Target, an SCP2 domain-containing protein from Anaerolinea: MQVQSEKFWRVEEIMQEPEKNQITQILLQAFQPEKAGGIKAVIQVELSGMNGGNYYLRIENGHLEGGEGRVEKPHLTLVSDMQTLMDILQKKSDPMNAFFQGRLQVKGDMGLAMKLIQVFKNPWS

Starting minibinder, 67 residues: SERKRELRRQLREFADDWGDFPEEFYEALERDDDDDDDDERILRLLIAAALWVFVAIFFLIYRALNQ

Backbone model:
């Protein structure tokens, strides 16, 4: 029986967008809304490798939303592959060296990027 | 300038919260002289801090996808 076909429109209400909710929920663990006042940022994240994909963050008026996909006019675009990320997390490389080598890229409004250093707390503590 | 002092303060707060930076990072933070090379040093520290925040964002997205 094809019960799923009858629920075509209803299946996608809330429960079927876990990527957006999961990404937002995880990011909210580190997000500091009291430190994000006056910041409006649309950030594109491009991750290559086995978990490759395009993701985004939107920060505005102390609110944060994350999700999968591309946005049209990001203020910042962050580019890395999974191996570079793992090397940095394992202290086999540092982010500045990876950036200098072009393995970790930041494109767009660098002044905005520097303002973000206060917006997120350490997610590993 | 006042802007540089505010940026240095933000960098100290970041380092206190995030920890585990190379000694060069902490040594550059402790050097508080408003000479001509200070702008380049502060900029490099800000870029390094921003890059760590970006690594954290990548990591959090990675965790979300591998649940």
């Amino acid at each position: 029986m094809q019960v799923q076909s009858e629920k075509f429109w209803r299946v996608e209400e809330i429960m079927q967008e876990p990527e957006k909710n999961q990404i937002t929920q995880i990011l909210l663990q580190a997000f500091q809304p009291e430190k994000a006042g006056g910041i409006k940022a649309v950030i594109q994240v491009e991750l290559s490798g086995m978990n490759g994909g395009n993701y985004y963050l939107r920060i505005e008026n102390g609110h944060l939303e994350g999700g999968e996909g591309r946005v049209e006019k990001p203020h910042l675009t962050l580019v890395s592959d999974m191996q570079t990320l793992m090397d940095i997390l394992q202290k086999k490389s540092d982010p500045m060296n990876a950036f200098f080598q072009g393995r970790l890229q930041v494109k767009g409004d660098m002044g905005l990027a520097m303002k973000l250093i206060q917006v997120f707390k350490n997610p590993w503590s | 300038s006042e802007r540089k002092r505010e940026l240095r303060r933000q960098l100290r707060e970041f380092a206190d919260d995030w920890g585990d930076f190379p000694e060069e990072f902490y040594e550059a933070l402790e050097r508080d002289d408003d000479d001509d090379d200070d702008d380049e040093r502060i900029l490099r520290l800000l870029i390094a801090a921003a890059l760590w925040v970006f690594v954290a964002i990548f990591f959090l997205i990675y965790r979300a996808l591998n649940q």

The site is largely hydrophobic, lined by target helices and strands and bordered by the loop from Phe120 to Trp124. The binder lays its third helix across it, while its first helix meets that loop. All structures and outcomes here are computed, with no experimental confirmation. Each variant is compared with the reference, the best design up to that point.

## Variant 1: positions 7, 43 and 54

Together, L7I, L43F and F54I likely favor complex formation. Binder position 7 has no steady contact either way, and Phe43 inherits the leucine's contact with target Met114. The smaller Ile54 keeps target Leu78 and Val106 but loses Ala113. It may let the helix settle better, though no substitution can be credited alone. This becomes the reference.

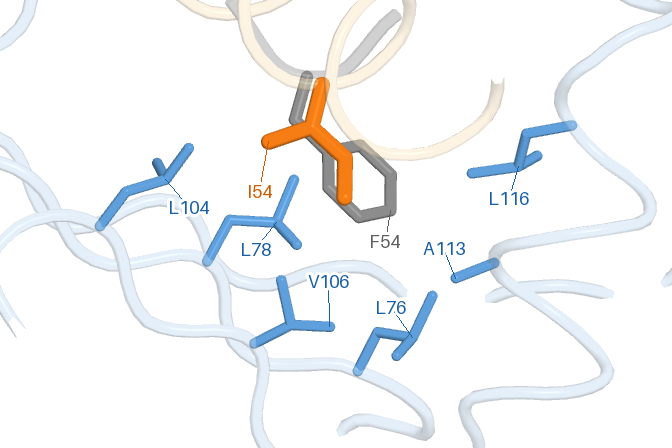
F54I near target Leu78, Val106 and Ala113, with the old side chain gray, the new one orange and target residues blue. The close-ups each come from a single predicted structure, whose polar contacts are dashed; some don't hold up in repeat predictions, and the text doesn't count them.

## Variant 2: positions 49 and 51

Our model estimates that A49V with L51F greatly diminishes binding. In the reference, Ala49 touches target Ile117, and Leu51 rests against target Pro95, Met96 and Phe99. Both replacements add bulk, so crowding is plausible, but the variant cannot be placed reliably enough to tell.

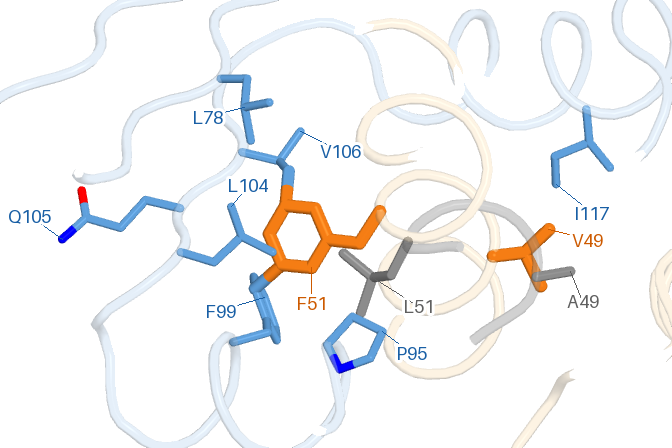
L51F and A49V near target Pro95, Phe99 and Ile117.

## Variant 3: positions 49, 50 and 64

Predicted binding after A49L, A50F and A64Y is much weaker. Ala49 and Ala50 face target Ile117, with Ala50 also meeting Met114. Ala64 lies against target Ile23 and Ile26, its backbone hydrogen-bonded to Gln22. No dependable complex emerges, perhaps because at least one alanine sits too close to the target to grow.

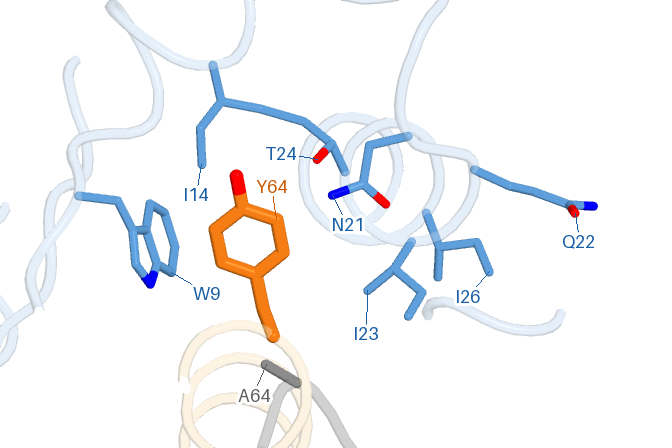
A64Y near target Gln22, Ile23 and Ile26.

## Variant 4: positions 49 and 64

With A49V and A64V introduced, computed affinity falls sharply. The binding geometry becomes uncertain even with this modest growth beside target Ile117, Ile23 and Ile26. Valine's branched side chain also suits a helix less well than alanine, so either shape or helix stability could be responsible.

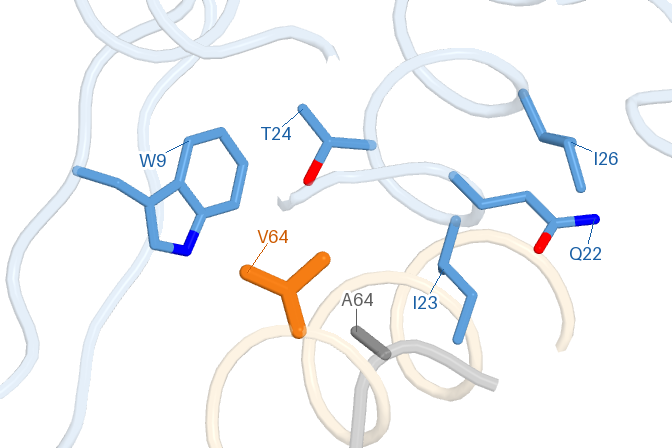
A64V near target Gln22, Ile23 and Ile26.

## Variant 5: position 59

Carrying F59R, the binder is predicted to interact far more weakly than the reference. Phe59 nestles among target Leu89, Pro123 and Trp124, whereas the arginine variant finds no convincing placement. A flexible, charged side chain is probably a poor substitute for a ring on this nonpolar patch.

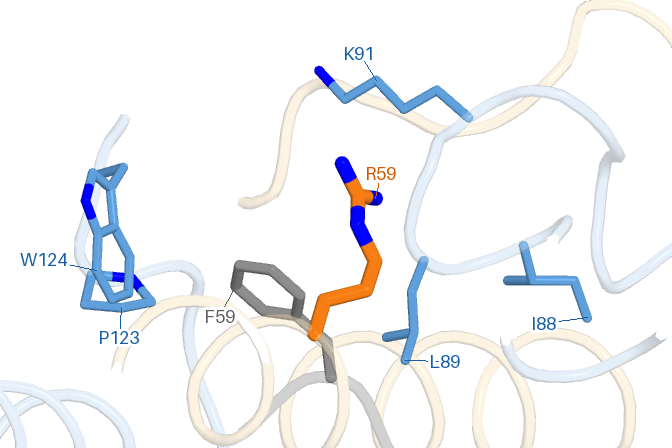
F59R near target Leu89, Pro123 and Trp124.

## Variant 6: positions 60 and 62

L60V with Y62E likely disfavors complex formation strongly. Leu60 reaches target Ile26, Leu27 and Pro123, and Tyr62 covers target Met82 and Met86. The new arrangement is unresolved, but valine shortens the reach and glutamate brings charge to the methionines, and either could be costly.

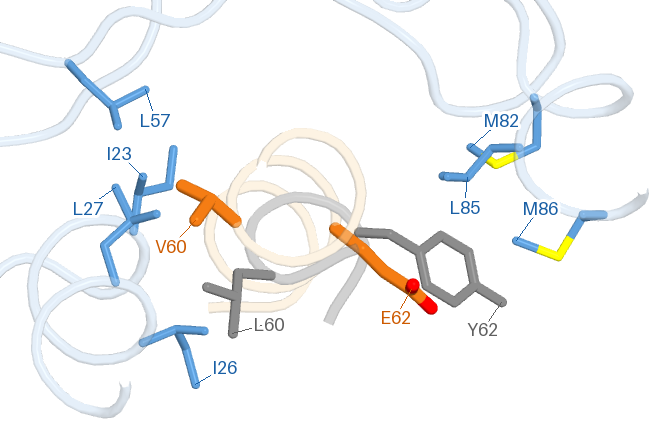
L60V and Y62E, laid onto the reference pose, near target Ile26, Leu27, Met82 and Met86.

## Variant 7: positions 48 and 53

Our model estimates that A48M with V53L boosts binding. Ala48 only grazes target Met96, while the longer Met48 lies against it. Leu53 keeps valine's partners, target Leu116 and Phe120, and binder Gln10 gains a hydrogen bond to target Gln118. Better hydrophobic filling and leucine's preference for helices may both help. The pair is carried forward.

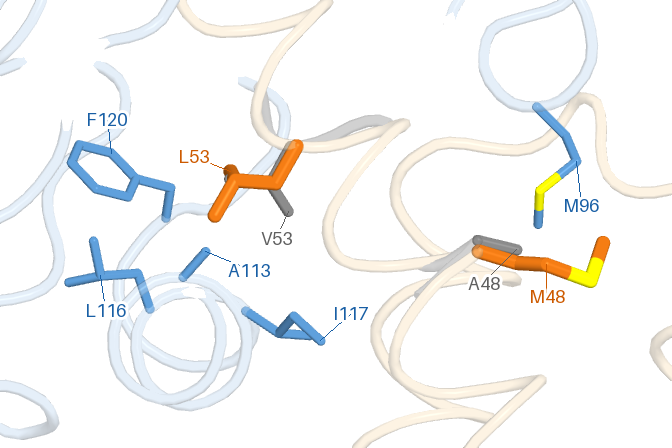
V53L and A48M near target Met96, Leu116 and Phe120.

## Variant 8: positions 46, 47 and 56

Predicted binding after L46I, I47Q and A56G is about the same. Ile46 retains target Met114, but polar Gln47 gives up that contact and binder Phe43 loses it too. Gly56 skims target Pro123 and Trp124, where alanine had no steady contact, and binder Trp18 gains hydrogen bonds to that loop. Gains and losses may cancel. The reference stays.

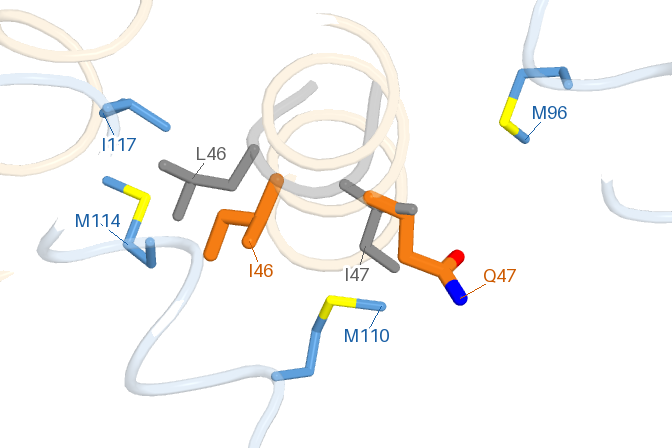
L46I and I47Q near target Met96, Met110, Met114 and Ile117.

## Variant 9: position 43

With F43R introduced, modelled affinity drops steeply. Phe43 leans on target Met114, which Arg43 hardly reaches, and binder Asp17 loses contacts with target Lys121 and Asn122. Charge may be unwelcome here, since the lost methionine contact alone seems insufficient: variant 8 loses it without an overall penalty.

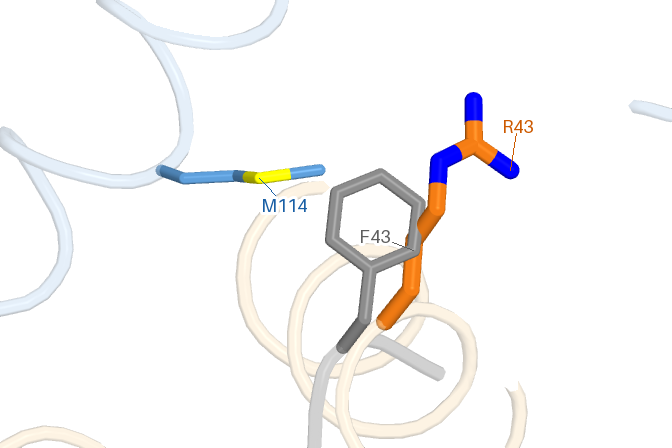
F43R beside target Met114.

## Variant 10: positions 46, 54 and 59

Carrying L46I, I54V and F59Y, the binder is expected to hold the target far more weakly. Ile46 keeps target Met114, and Val54 keeps target Leu78 and Val106. Tyr59 retains target Leu89 and trades Leu85 for Pro123 and Trp124, while binder Gln10 loses its hydrogen bond. An underfilled position 54 or the added hydroxyl might matter, but the contacts do not clearly explain so large a drop.

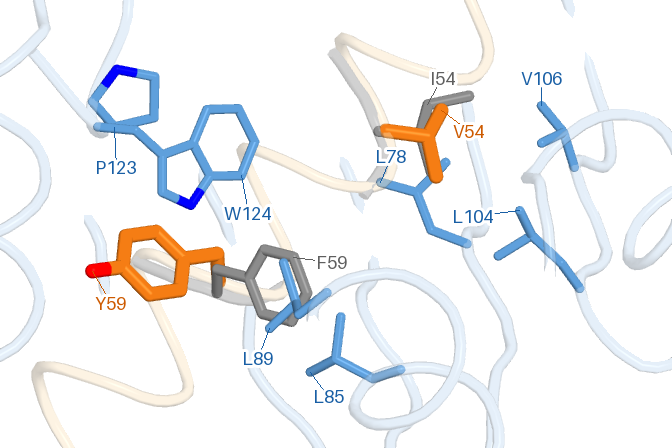
F59Y and I54V near target Leu78, Leu89, Val106 and Trp124.

## Variant 11: position 56

A56G alone likely favors complex formation. Gly56 itself only brushes target Pro123 and Trp124. However, binder Trp52 now meets Trp124, and binder Trp18 gains hydrogen bonds involving target Phe120 and Trp124. Removing the methyl group may let the target loop settle closer. This becomes the reference, and it suggests that L46I and I47Q together offset the benefit in variant 8.

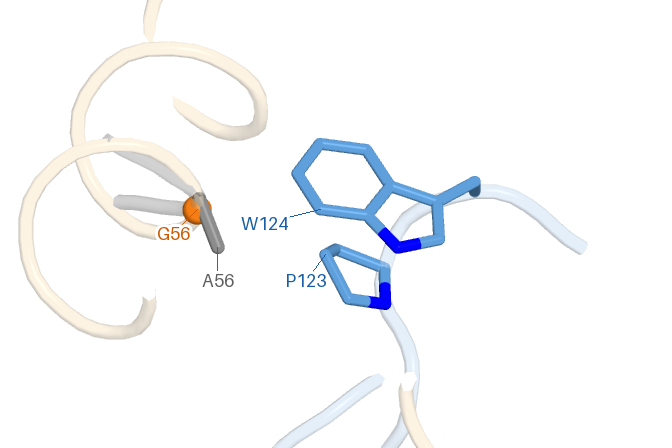
A56G near target Pro123 and Trp124.

## Variant 12: position 60

Our model estimates that L60F severely diminishes binding. Leu60 fits among target Ile26, Leu27, Ala30 and Pro123, and phenylalanine leaves the binder without a trustworthy position. Both residues are hydrophobic, so the likely problem is the size and shape of the ring.

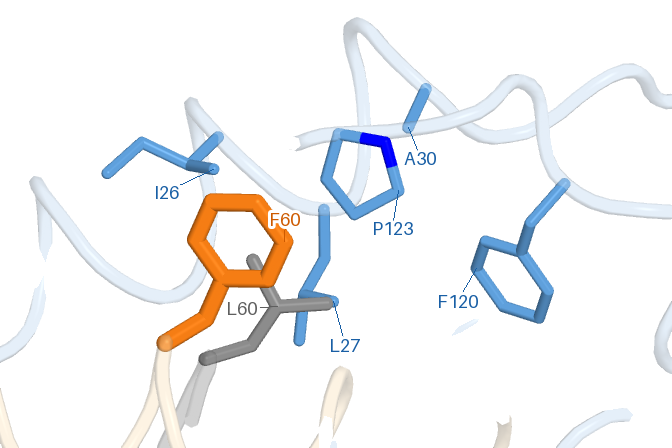
L60F near target Ile26, Leu27, Ala30 and Pro123.

## Variant 13: position 59

Predicted binding after F59R, now on the Gly56 reference, is much weaker. Arg59 keeps contact with target Leu89 and Trp124 and hydrogen-bonds to the backbone of Pro123, Trp124 and Ser125. Meanwhile, binder Gln10 and Asp17 each lose a hydrogen bond. The new polar contacts apparently do not make up for the ring, consistent with variant 5.

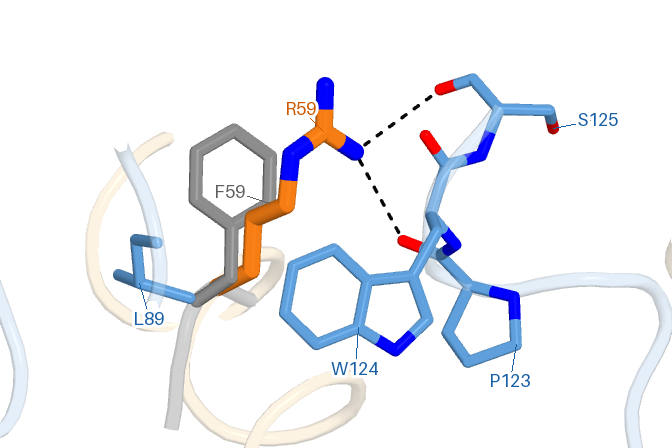
F59R near target Leu89, Pro123, Trp124 and Ser125.

## Variant 14: positions 62, 63 and 64

With Y62H, R63D and A64F introduced, computed affinity falls a long way. Tyr62 covers target Met82 and Met86, Arg63 hydrogen-bonds to target Gln29 and the Pro123 backbone, and Ala64 adjoins target Ile23 and Ile26. Aspartate cannot donate those bonds, histidine is more polar, and phenylalanine may crowd. With no reliable complex, these explanations cannot be separated.

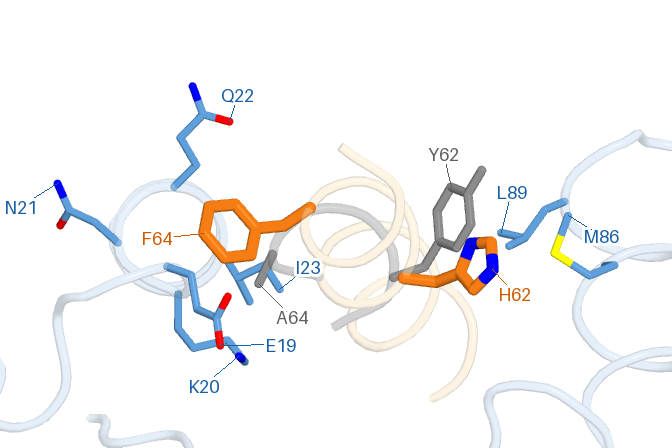
Y62H and A64F near target Gln22, Ile23, Met86 and Leu89.

## Variant 15: positions 51 and 60

Carrying L51I and L60F, the binder is predicted to interact far more weakly, with no well-defined placement. Leu51 had contacted target Pro95, Met96 and Phe99, and Leu60 the pocket around target Leu27. L60F produces a large drop by itself, so this says little about isoleucine at 51.

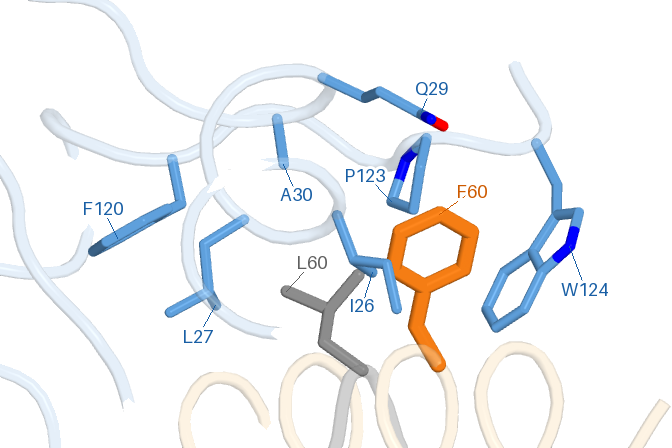
L60F near target Ile26, Leu27, Ala30 and Pro123.

## Variant 16: positions 50, 60 and 62

A50F, L60T and Y62W together likely disfavor complex formation strongly. The binder shifts, and Phe50 keeps target Ala113 but exchanges Met114 for Leu76 and Val106. Thr60 leaves target Ile26, Leu27 and Ala30, while Trp62 loses target Met86 and scarcely meets Met82. The new ring at 50 may displace the helix, or threonine may be too small and polar to anchor it.

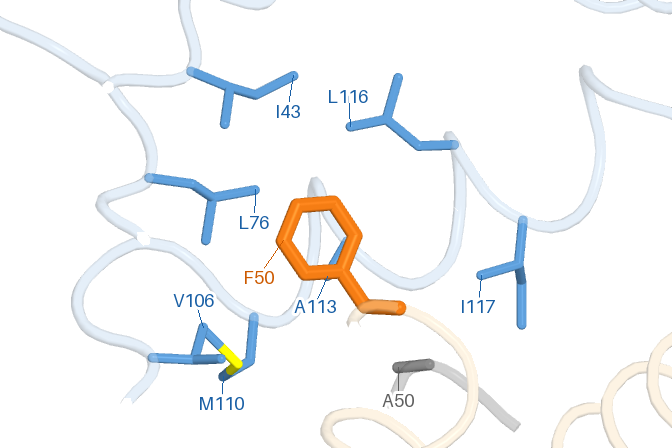
A50F near target Leu76, Val106 and Ala113.

## What this target wants

The best design is variant 11, carrying L7I, L43F, A48M, V53L, F54I and A56G. Its interface is confidently modelled, and it is predicted to bind far better than the start.

Final sequence: SERKREIRRQLREFADDWGDFPEEFYEALERDDDDDDDDERIFRLLIMAALWLIVGIFFLIYRALNQ

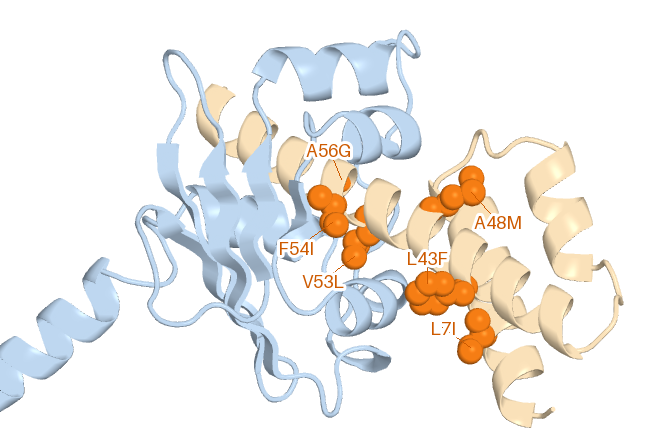
The final complex, with the target pale blue, the binder pale orange and side chains that differ from the start as orange spheres.

The predictions favor a hydrophobic third helix with closely matched side-chain sizes. Single substitutions give the clearest guidance on the binder: keep a nonpolar residue at 43 beside target Met114, phenylalanine at 59 against target Leu89 and Trp124, and leucine at 60 beside target Ile26 and Leu27. Glycine is preferred to alanine at 56, next to the target loop.

Combined substitutions more tentatively favor Met48, Leu53 and Ile54, along with retaining Leu51, Tyr62, Arg63 and the alanines at 49, 50 and 64. Binder Trp18, Trp52 and Phe58 also make broad contacts, though they are never varied, and Gln10, Asp17 and Asp20 supply polar links to the target.

The predictions argue against arginine at 43 or 59, phenylalanine at 60 and, less certainly, enlarging those close-set alanines. Extra hydrogen bonds or extra bulk are no assurance of better predicted binding when they displace a well-fitted nonpolar side chain.